# A nanobody against an ACT domain-containing protein

A lone arginine supplied the only positive charge in an otherwise acidic and neutral patch on the target, an ACT domain-containing protein from a Gammaproteobacteria bacterium. The binder modelled against this patch was a nanobody of 123 residues. All structures and binding effects described here were predicted by computation, and none was measured in a laboratory.

Target sequence, possibly one domain of the full protein: MVRYLIRLQDLPGTLSDITEAIGDAGGNIVEVSHQRMFSNLSVKDAGLYLTVKTRGASQSQDILQRLMGLSYETTLLQG

Starting nanobody: QVQLVESGGGLAQAGGSLRLSCAASGRTSSIRVMAWFRQPPGKEREFVAAGNVINGITYYADSVKGRFTISRDNAKNTVYLQMNSLKPEDTAVYYCAALVQRPGSRALFDWYWGQGTQVTVSS

This is the structural model for those sequences.
């Protein structure tokens, strides 16, 4: 299993895109944790932690690149 | 719909350097990520490095961090892999790859692959 931290600016349509991209890659989302982030005095960002069951490192990397392809800042977390 | 052509492979000595290039053509406006993978002899293809076309953020496999640098020429739709401090373990066929957005979809992508270029690092 791997975890991704995704910085979001517009959650409703964004979450749909994220789950579709992960599903297209064959990933299985096991857990979703949503957290609002206050980065400054303007528009609030949201942080999305996803735990995804993957077949291995190749698929985990594929998913990372697909999330980055949606232009969301994404971090693959240890652990 | 996207064509990728690698160049720059060849033979190097341990501790040496090589620079790979990959030129993209076709539906290049739909490319979102340009990446390098490699397949060592007798092993599965593995990720090396990637650069996001939109925000410019790069990612590297742990085995190449600090030694390899991915870069892109936006005007030419060309991506490069500068490989320094080469090791015999870097011997592989190196593939250029592009993650391309499907027409009519925001969230669906396909990988397109070049033919590969051989890199051989001798001791």
């Amino acid at each position: 299993m791997v975890r991704y931290l995704i910085r979001l600016q517009d959650l409703p349509g964004t979450l749909s895109d994220i789950t579709e991209a992960i599903g297209d890659a064959g990933g299985n989302i096991v857990e979703v944790s949503h957290q609002r982030m206050f980065s400054n005095l303007s528009v609030k960002d949201a942080g999305l932690y996803l735990t995804v069951k993957t077949r291995g490192a190749s698929q985990s990397q594929d998913i990372l690149q697909r999330l980055m392809g949606l232009s969301y800042e994404t971090t693959l977390l240890q652990g | 719909q996207v064509q990728l052509v690698e160049s720059g492979g060849g033979l190097a000595q341990a501790g040496g350097s090589l620079r790979l290039s990959c030129a993209a053509s076709g539906r290049t406006s739909s490319i979102r990520v340009m990446a390098w993978f490699r397949q060592p002899p007798g092993k599965e293809r593995e990720f090396v490095a990637a650069g996001n076309v939109i925000n410019g953020i790069t990612y590297y496999a742990d085995s190449v961090k600090g030694r390899f640098t991915i870069s892109r020429d936006n005007a030419k739709n060309t991506v490069y892999l500068q490989m320094n401090s080469l090791k015999p373990e870097d011997t592989a066929v190196y593939y250029c790859a592009a993650l391309v957005q499907r027409p009519g979809s925001r969230a669906l992508f396909d990988w397109y692959w070049g033919q590969g270029t051989q890199v051989t690092v001798s001791s």

Residues are numbered sequentially along each chain, without antibody numbering conventions. The site spanned two target helices. One presented the acidic residues D17, E20 and D24, along with A21. The other carried the arginine, R66, among Q61, D62, Q65, M68, G69 and L70, with S71 in the loop beyond.

The binder's CDR3 loop reached both helices. Its R102, R106, A107 and L108 faced the acidic one, while L99, F109 and W111 lay against the other. CDR2 gathered around target M68, R32 of CDR1 rested on G69, and framework residue F47 met Q61. Each trial was made on the baseline, meaning the best design so far, and compared with it.

## CDR3 and its neighbors across the helices

Trial 1 combined A50K in CDR2 with W111M in CDR3, and the predicted effect was strongly negative. Binder A50 had only grazed target Q65, whereas W111 had packed against Q65 and hydrogen-bonded to D62. The variant could not be placed on the target with confidence. Methionine lacks the broad ring and NH donor of tryptophan, and lysine needs much more room than alanine. Either change could have been responsible, and both were dropped.

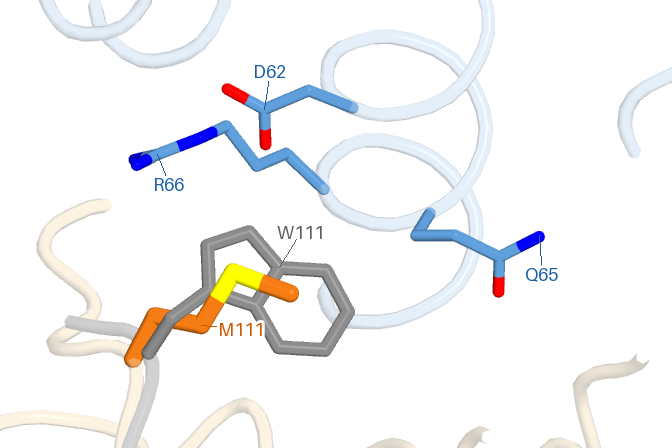
W111M is overlaid on the earlier pose near D62, Q65 and R66, with the old side chain gray, the new one orange and target residues blue. Throughout, dashed lines are the polar contacts of just the one model drawn; the discussion ignores those that don't recur across predictions.

Trial 2 introduced L99Y in CDR3, which was computed to be highly unfavorable. The leucine had rested against target Q65 and R66, polar residues whose hydrocarbon stems can offer a surface for nonpolar packing. With tyrosine, no reliable pose emerged. Its long, rigid ring may not have fitted the space that leucine occupied, and L99 stayed.

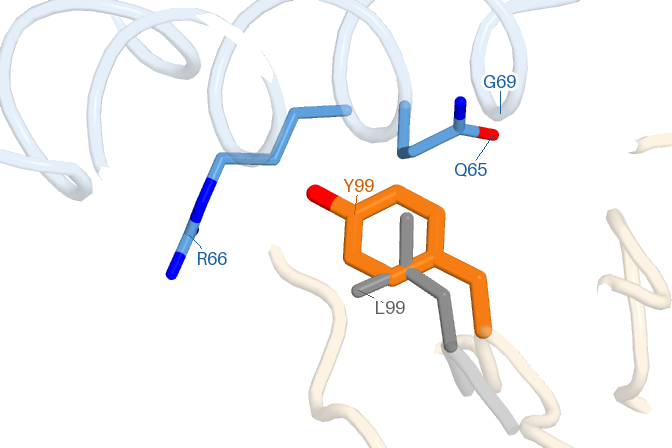
L99Y is shown with target Q65, R66 and G69.

In trial 3, N52D in CDR2 was paired with L108R in CDR3, and predicted affinity was higher. Binder R108 kept the packing that leucine had made on target E20 and D24 and added a salt bridge to E20. Arginine suits such a surface because its stem can pack while its tip pairs with a carboxylate.

At position 52, a hydrogen bond to the backbone of target M68 gave way to packing on that residue. Nearby, binder V33 gained contact with M68, I57 met E73, and N55 hydrogen-bonded to the backbone of S71. The salt bridge was an attractive explanation for the gain, but neither mutation was tested alone. Both entered the baseline.

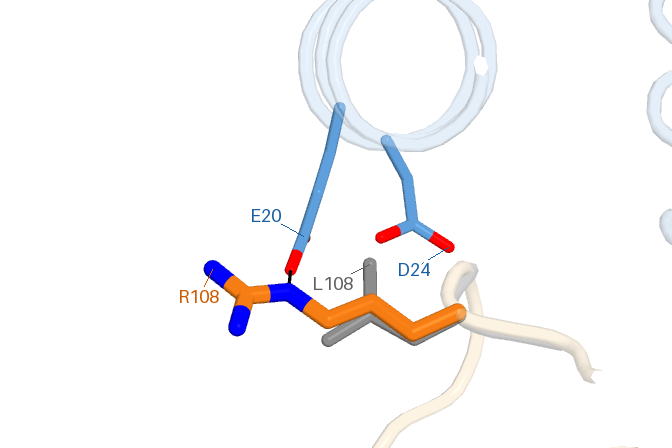
L108R is shown beside target E20 and D24.

Trial 4 placed A107Y in CDR3 and was disfavored by the calculation. The alanine had sat against target D17, E20 and A21, and tyrosine kept contact with E20 and A21 but not D17. Its neighbors suffered too: binder R102 lost its salt bridge to D24, and R108 lost both its packing and its salt bridge with E20. The larger side chain probably pushed the loop out of register with the acidic helix. Alanine was retained.

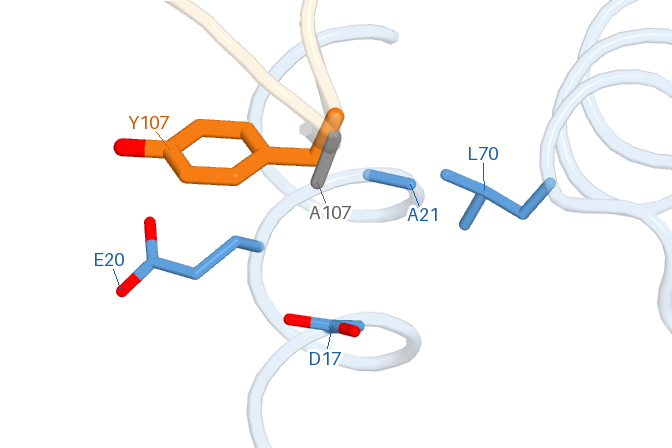
A107Y is shown among target D17, E20, A21 and L70.

Trial 5 repeated L99Y on the baseline that now carried D52 and R108, and predicted affinity was again much lower. Leucine's packing on target Q65 and R66 was exchanged for a complex with no dependable pose. The changes elsewhere had evidently not made room for tyrosine, and the baseline stood.

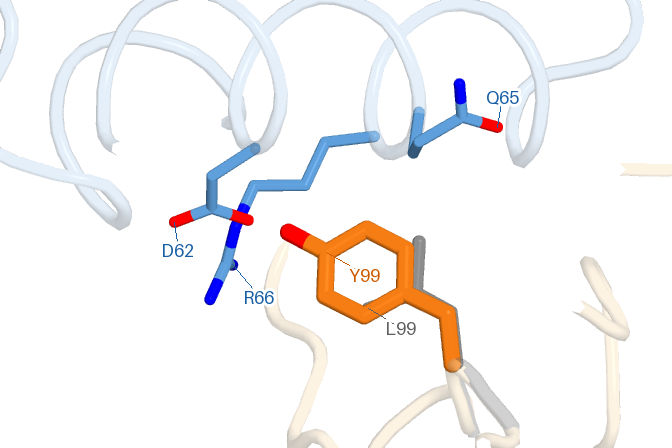
L99Y is overlaid on the earlier pose beside target D62, Q65 and R66.

## CDR2 beside Q65 and M68

The mutation in trial 6, Y59T in CDR2, was computed to be favorable. Tyrosine had packed on target L64, M68 and T74 and hydrogen-bonded to the backbone of T74. Threonine gave up these contacts and formed a hydrogen bond to Q65, while binder V33 lost its packing on M68. The contacts alone did not explain why a smaller footprint did better, although a short polar side chain may have let the loop settle more comfortably near Q65. T59 was carried forward.

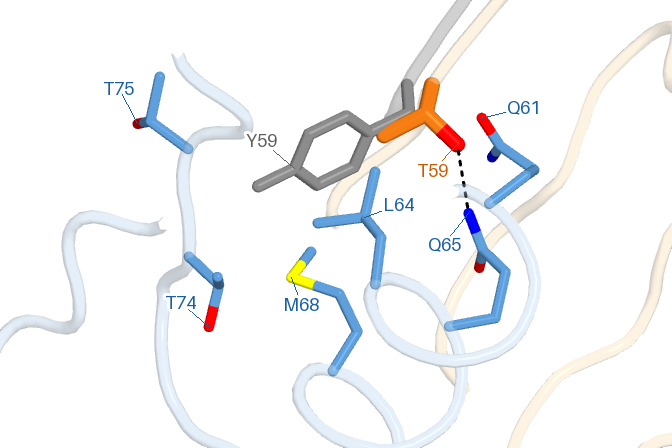
Y59T is shown with target residues including L64, Q65, M68 and T74.

Trial 7 changed the same loop with D52Y, and the predicted effect was positive. Aspartate had only packed on target M68. Tyrosine preserved that contact and also packed against Q65 and hydrogen-bonded to it. An aromatic ring is a good partner for methionine, and a hydroxyl can pair with a glutamine amide, so tyrosine plausibly served both neighbors.

The gain came despite the loss of binder V33's packing on Q65, I57's packing on M68 and N55's hydrogen bond to the S71 backbone. The baseline now held Y52, T59 and R108.

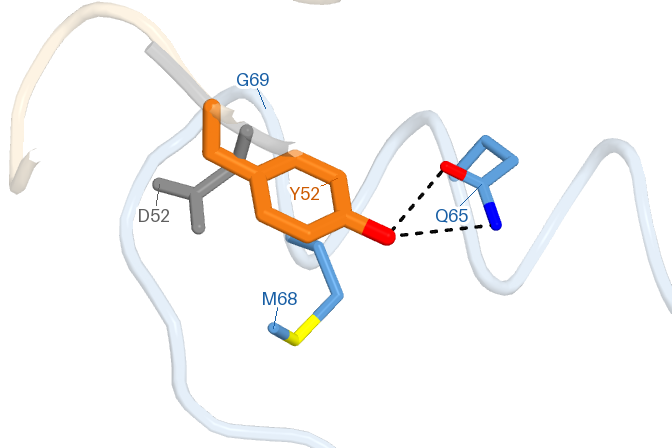
D52Y is shown next to target Q65, M68 and G69.

## CDR3 from its base to the acidic helix

Trial 8 shortened a CDR3 side chain with L99V, a mutation strongly disfavored by the calculation. The nanobody adopted a different pose, in which valine touched target G69 in place of Q65 and R66. Valine is one carbon smaller than leucine and branches closer to the backbone. Since both a larger and a smaller residue had fared poorly, the position seemed to depend on leucine's particular reach and shape. L99 remained.

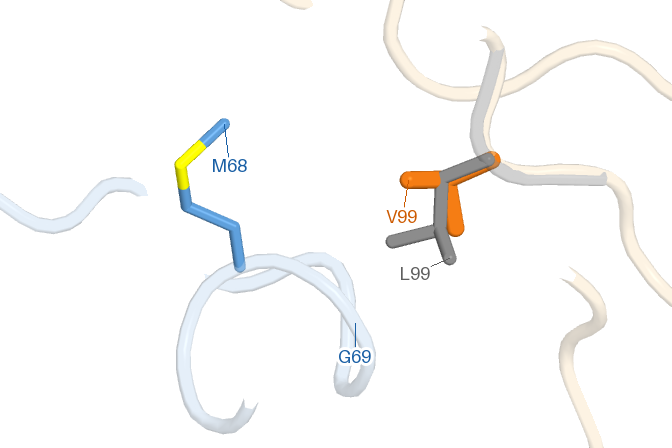
L99V is shown near target M68 and G69, with the two binders superimposed.

For trial 9, the adjacent CDR3 mutations A107T and R108P were made together, and predicted affinity was far lower. The baseline had set A107 against target D17, E20 and A21 and joined R108 to E20 by a salt bridge, but the variant had no trustworthy pose. Threonine added bulk at a close contact, while proline removed a positive charge and restricted the backbone. Their effects could not be separated, and neither was kept.

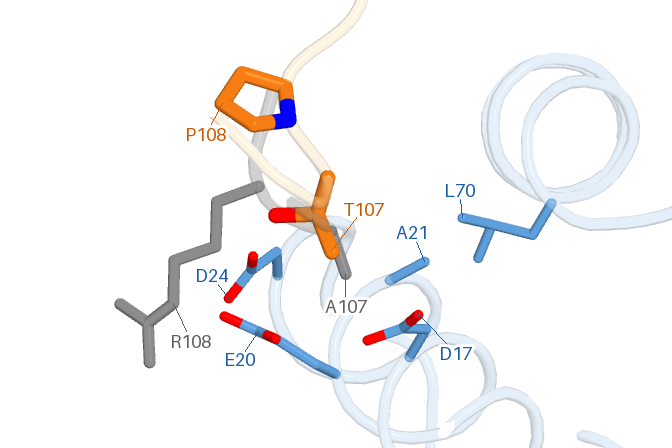
A107T and R108P are shown with target D17, E20, A21, D24 and L70.

Trial 10 joined L99I with A107D, and the pair was computed to be very unfavorable. These CDR3 positions had packed on different helices, 99 against target Q65 and R66 and 107 against D17, E20 and A21. No convincing pose was found after the change. Isoleucine has leucine's size but valine's early branch, and aspartate would bring a larger, negative side chain toward target carboxylates. Either could have disrupted the fit, and the baseline was unchanged.

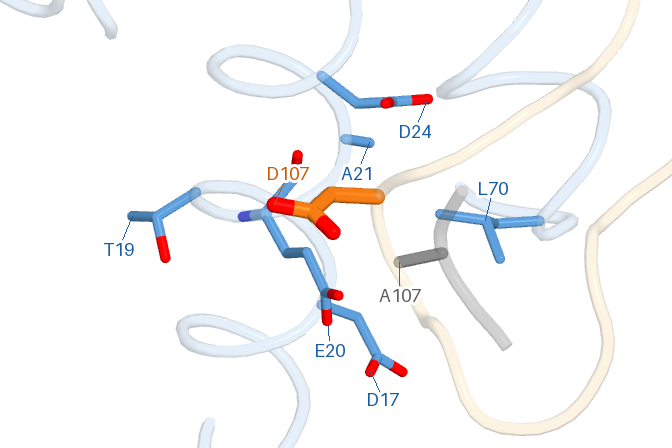
A107D is overlaid on the earlier pose near target D17, E20, A21 and D24.

Trial 11 put A107R in CDR3, and the predicted effect was markedly negative. Locally, the arginine looked well matched. It formed salt bridges with target E20 and D24, packed on E20, A21 and L70, and made a backbone hydrogen bond with R66, although alanine's contact with D17 was gone.

The whole pose shifted, however. Binder F47 left Q61, and Y52 lost its hydrogen bond and packing with Q65, meeting S71 and Y72 instead, while V33 gained contact with M68. Accommodating a long side chain at 107 apparently cost more across the interface than the new charge pairs returned. The mutation was discarded.

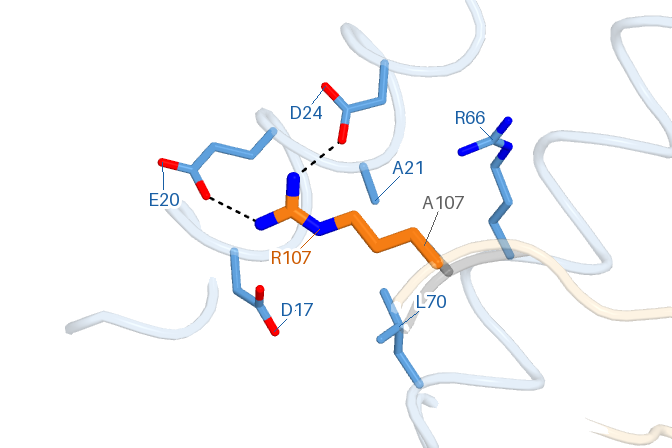
A107R is shown with target E20, A21, D24, R66 and L70, with the two binders superimposed.

With R106M in trial 12, predicted affinity was much lower. This CDR3 arginine had packed against target D17 and formed a salt bridge with it. Methionine offers a similarly flexible chain without the charge, and the variant could not be positioned reliably. The result suggested that packing alone was insufficient opposite D17, and R106 was kept.

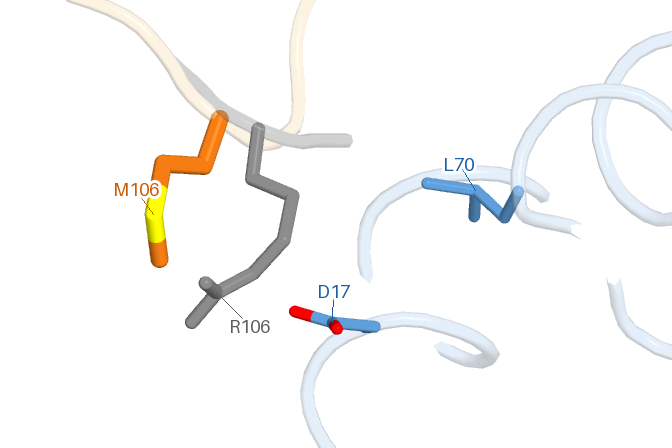
R106M is overlaid on the earlier pose with target D17 and L70.

Trial 13 tested F109R in CDR3, which the calculation heavily disfavored. In the baseline, the phenylalanine packed on target R66 and L70 and made a backbone hydrogen bond with D24, linking the two helices. The variant's pose was uncertain. Arginine would replace a nonpolar ring next to L70 and bring a like charge close to R66, which probably made it a poor match despite the acids nearby. F109 stayed.

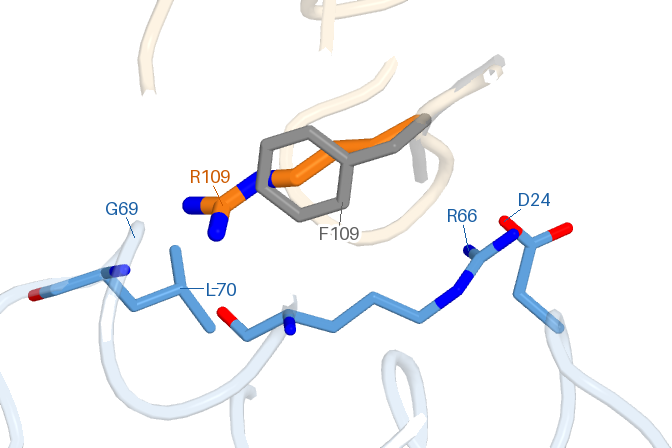
F109R is overlaid on the earlier pose among target D24, R66, G69 and L70.

R108Y, the CDR3 mutation in trial 14, was computed to be strongly unfavorable. Arginine had lain along target E20 and D24 with a salt bridge to E20, and tyrosine yielded no credible pose. Lost charge was probably not the whole reason, because the starting design had docked with leucine here. The rigid ring may also have fitted poorly where an aliphatic chain could adapt. The baseline kept R108.

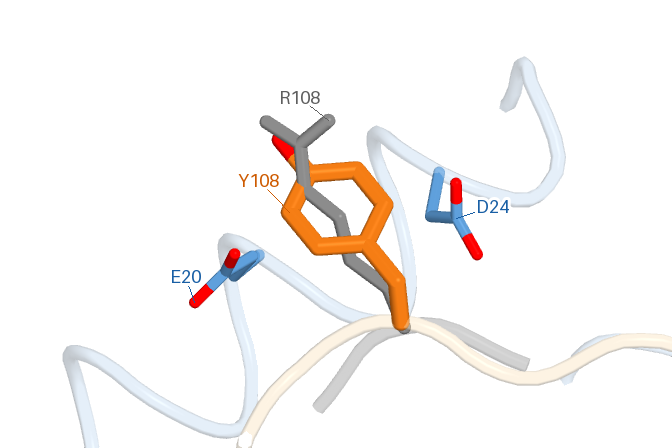
R108Y is overlaid on the earlier pose beside target E20 and D24.

Trial 15 reversed a CDR3 charge with R102E, and the predicted effect was sharply negative. Binder R102 had formed a salt bridge with target D24. Glutamate could not supply that attraction and might have been repelled, and the variant did not settle into a clear pose. Arginine was retained.

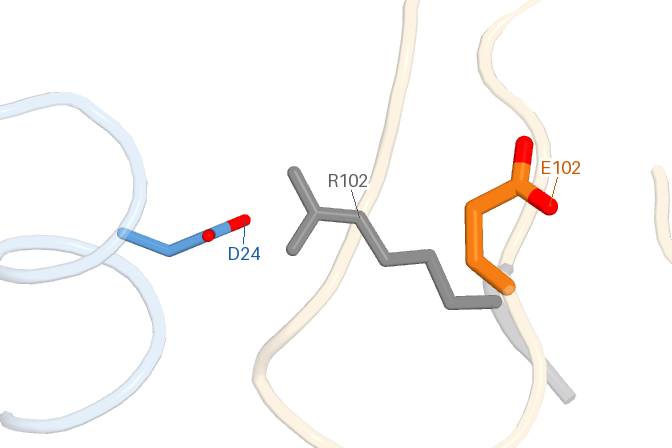
R102E is overlaid on the earlier pose near target D24.

## Position 52 and the middle of CDR3

Trial 16 enlarged the CDR2 aromatic residue with Y52W, and predicted affinity was far lower. Tryptophan still packed on target M68 and reached S71, but it lost tyrosine's packing and hydrogen bond with Q65. Binder I54 also left S71. A new salt bridge from R108 to D24 and packing of F109 on G69 did not compensate. Tyrosine's advantage thus seemed to lie in a shape and hydroxyl that suited Q65, and Y52 remained.

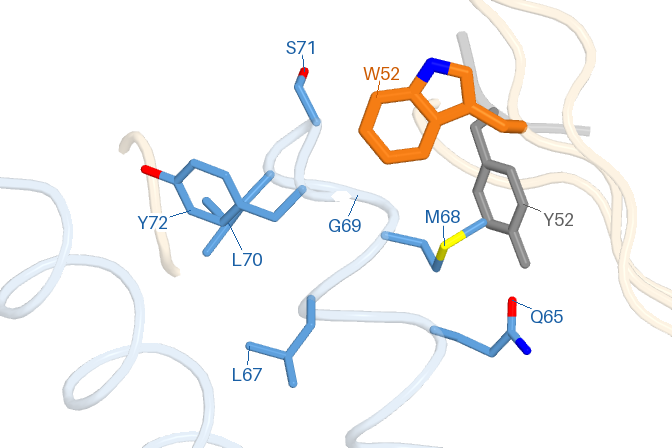
Y52W is shown with target residues including Q65, M68, G69 and S71.

In trial 17, S105H in CDR3 was strongly disfavored by the calculation. Serine had only brushed target E20. Histidine made no consistent contact with the target, and the nanobody took up a different pose. So slight a lost contact did not explain the result, though serine may have helped the loop hold its shape. The baseline was left as it was.

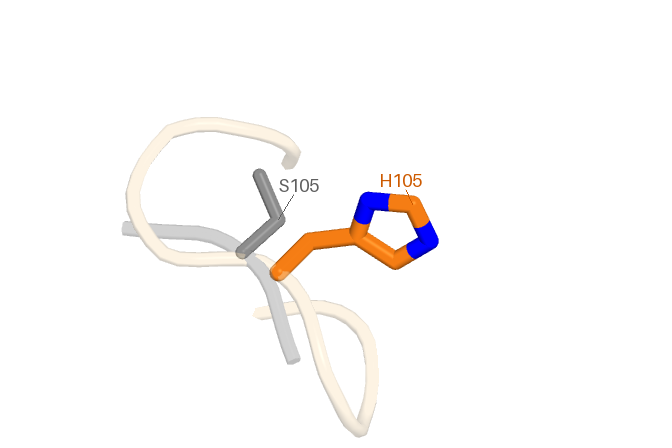
S105H is shown with the two binders superimposed and no target residue close enough to be drawn.

Trial 18 introduced A107E in CDR3 and was computed to be highly unfavorable. Alanine's close packing on target D17, E20 and A21 gave way to a complex that could not be modelled with confidence. Charge repulsion may have contributed, but neutral tyrosine and positive arginine had also done poorly here, making excess size the likeliest shared cause. A107 was kept.

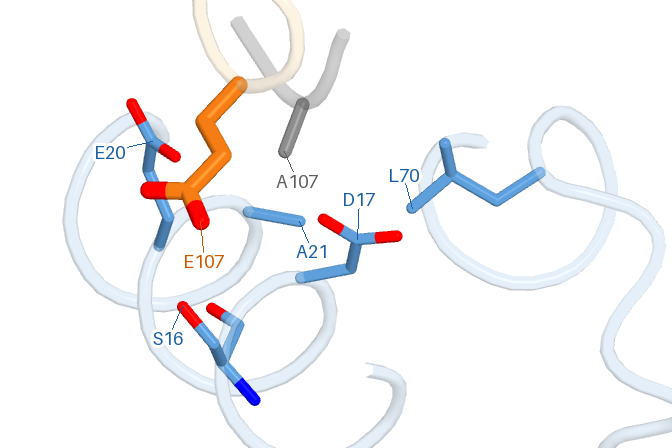
A107E is overlaid on the earlier pose near target D17, E20, A21 and L70.

Trial 19 made the CDR3 mutation R102N, with a large negative predicted effect. Asparagine is shorter than arginine and uncharged, so it could not preserve the salt bridge to target D24, and no reliable pose was obtained. Together with R102E, this suggested that the position needed arginine's charge or reach, and that merely avoiding repulsion was not enough. The baseline again stood.

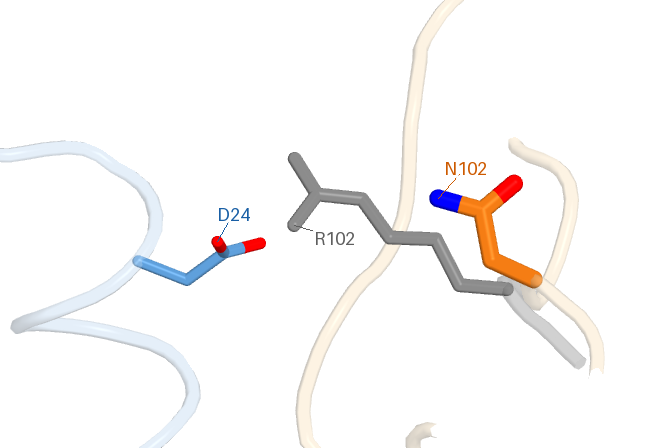
R102N is overlaid on the earlier pose beside target D24.

## The resulting interface

The best design was the one from trial 7, which differed from the start by N52Y, Y59T and L108R. It was strongly favored over the starting nanobody by the calculation, although its modelled interface carried only moderate confidence.

Final nanobody: QVQLVESGGGLAQAGGSLRLSCAASGRTSSIRVMAWFRQPPGKEREFVAAGYVINGITTYADSVKGRFTISRDNAKNTVYLQMNSLKPEDTAVYYCAALVQRPGSRARFDWYWGQGTQVTVSS

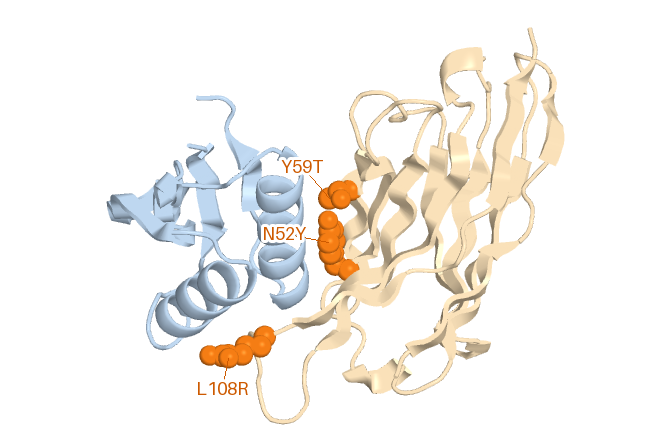
The whole final complex is shown with the target pale blue, the binder pale orange and the side chains that differ from the start as orange spheres.

Along the target's acidic helix, the predictions favored arginines at binder positions 102, 106 and 108, paired with D24, D17 and E20 respectively. Among them, position 107 was best left as alanine, close against D17, E20 and A21. Every design with a larger residue there fared worse, even when it gained salt bridges. Serine was also preferred to histidine at 105, despite scarcely meeting the target.

On the other helix, the predictions favored shape-matched packing: leucine at 99 against Q65 and R66, phenylalanine at 109 against R66 and L70, and tyrosine at 52 against Q65 and M68. Threonine was preferred to tyrosine at 59, although its hydrogen bond to Q65 was not evident in the final model. Binder W111 met D62 and Q65 but was never mutated alone, and the contacts of R32 with G69, F47 with Q61 and I54 with S71 were not tested directly.

The changes to avoid, according to the calculation, were removing the arginines that faced the acids, adding bulk at 107, reshaping the side chain at 99, placing a positive charge at 109, and enlarging 52 to tryptophan.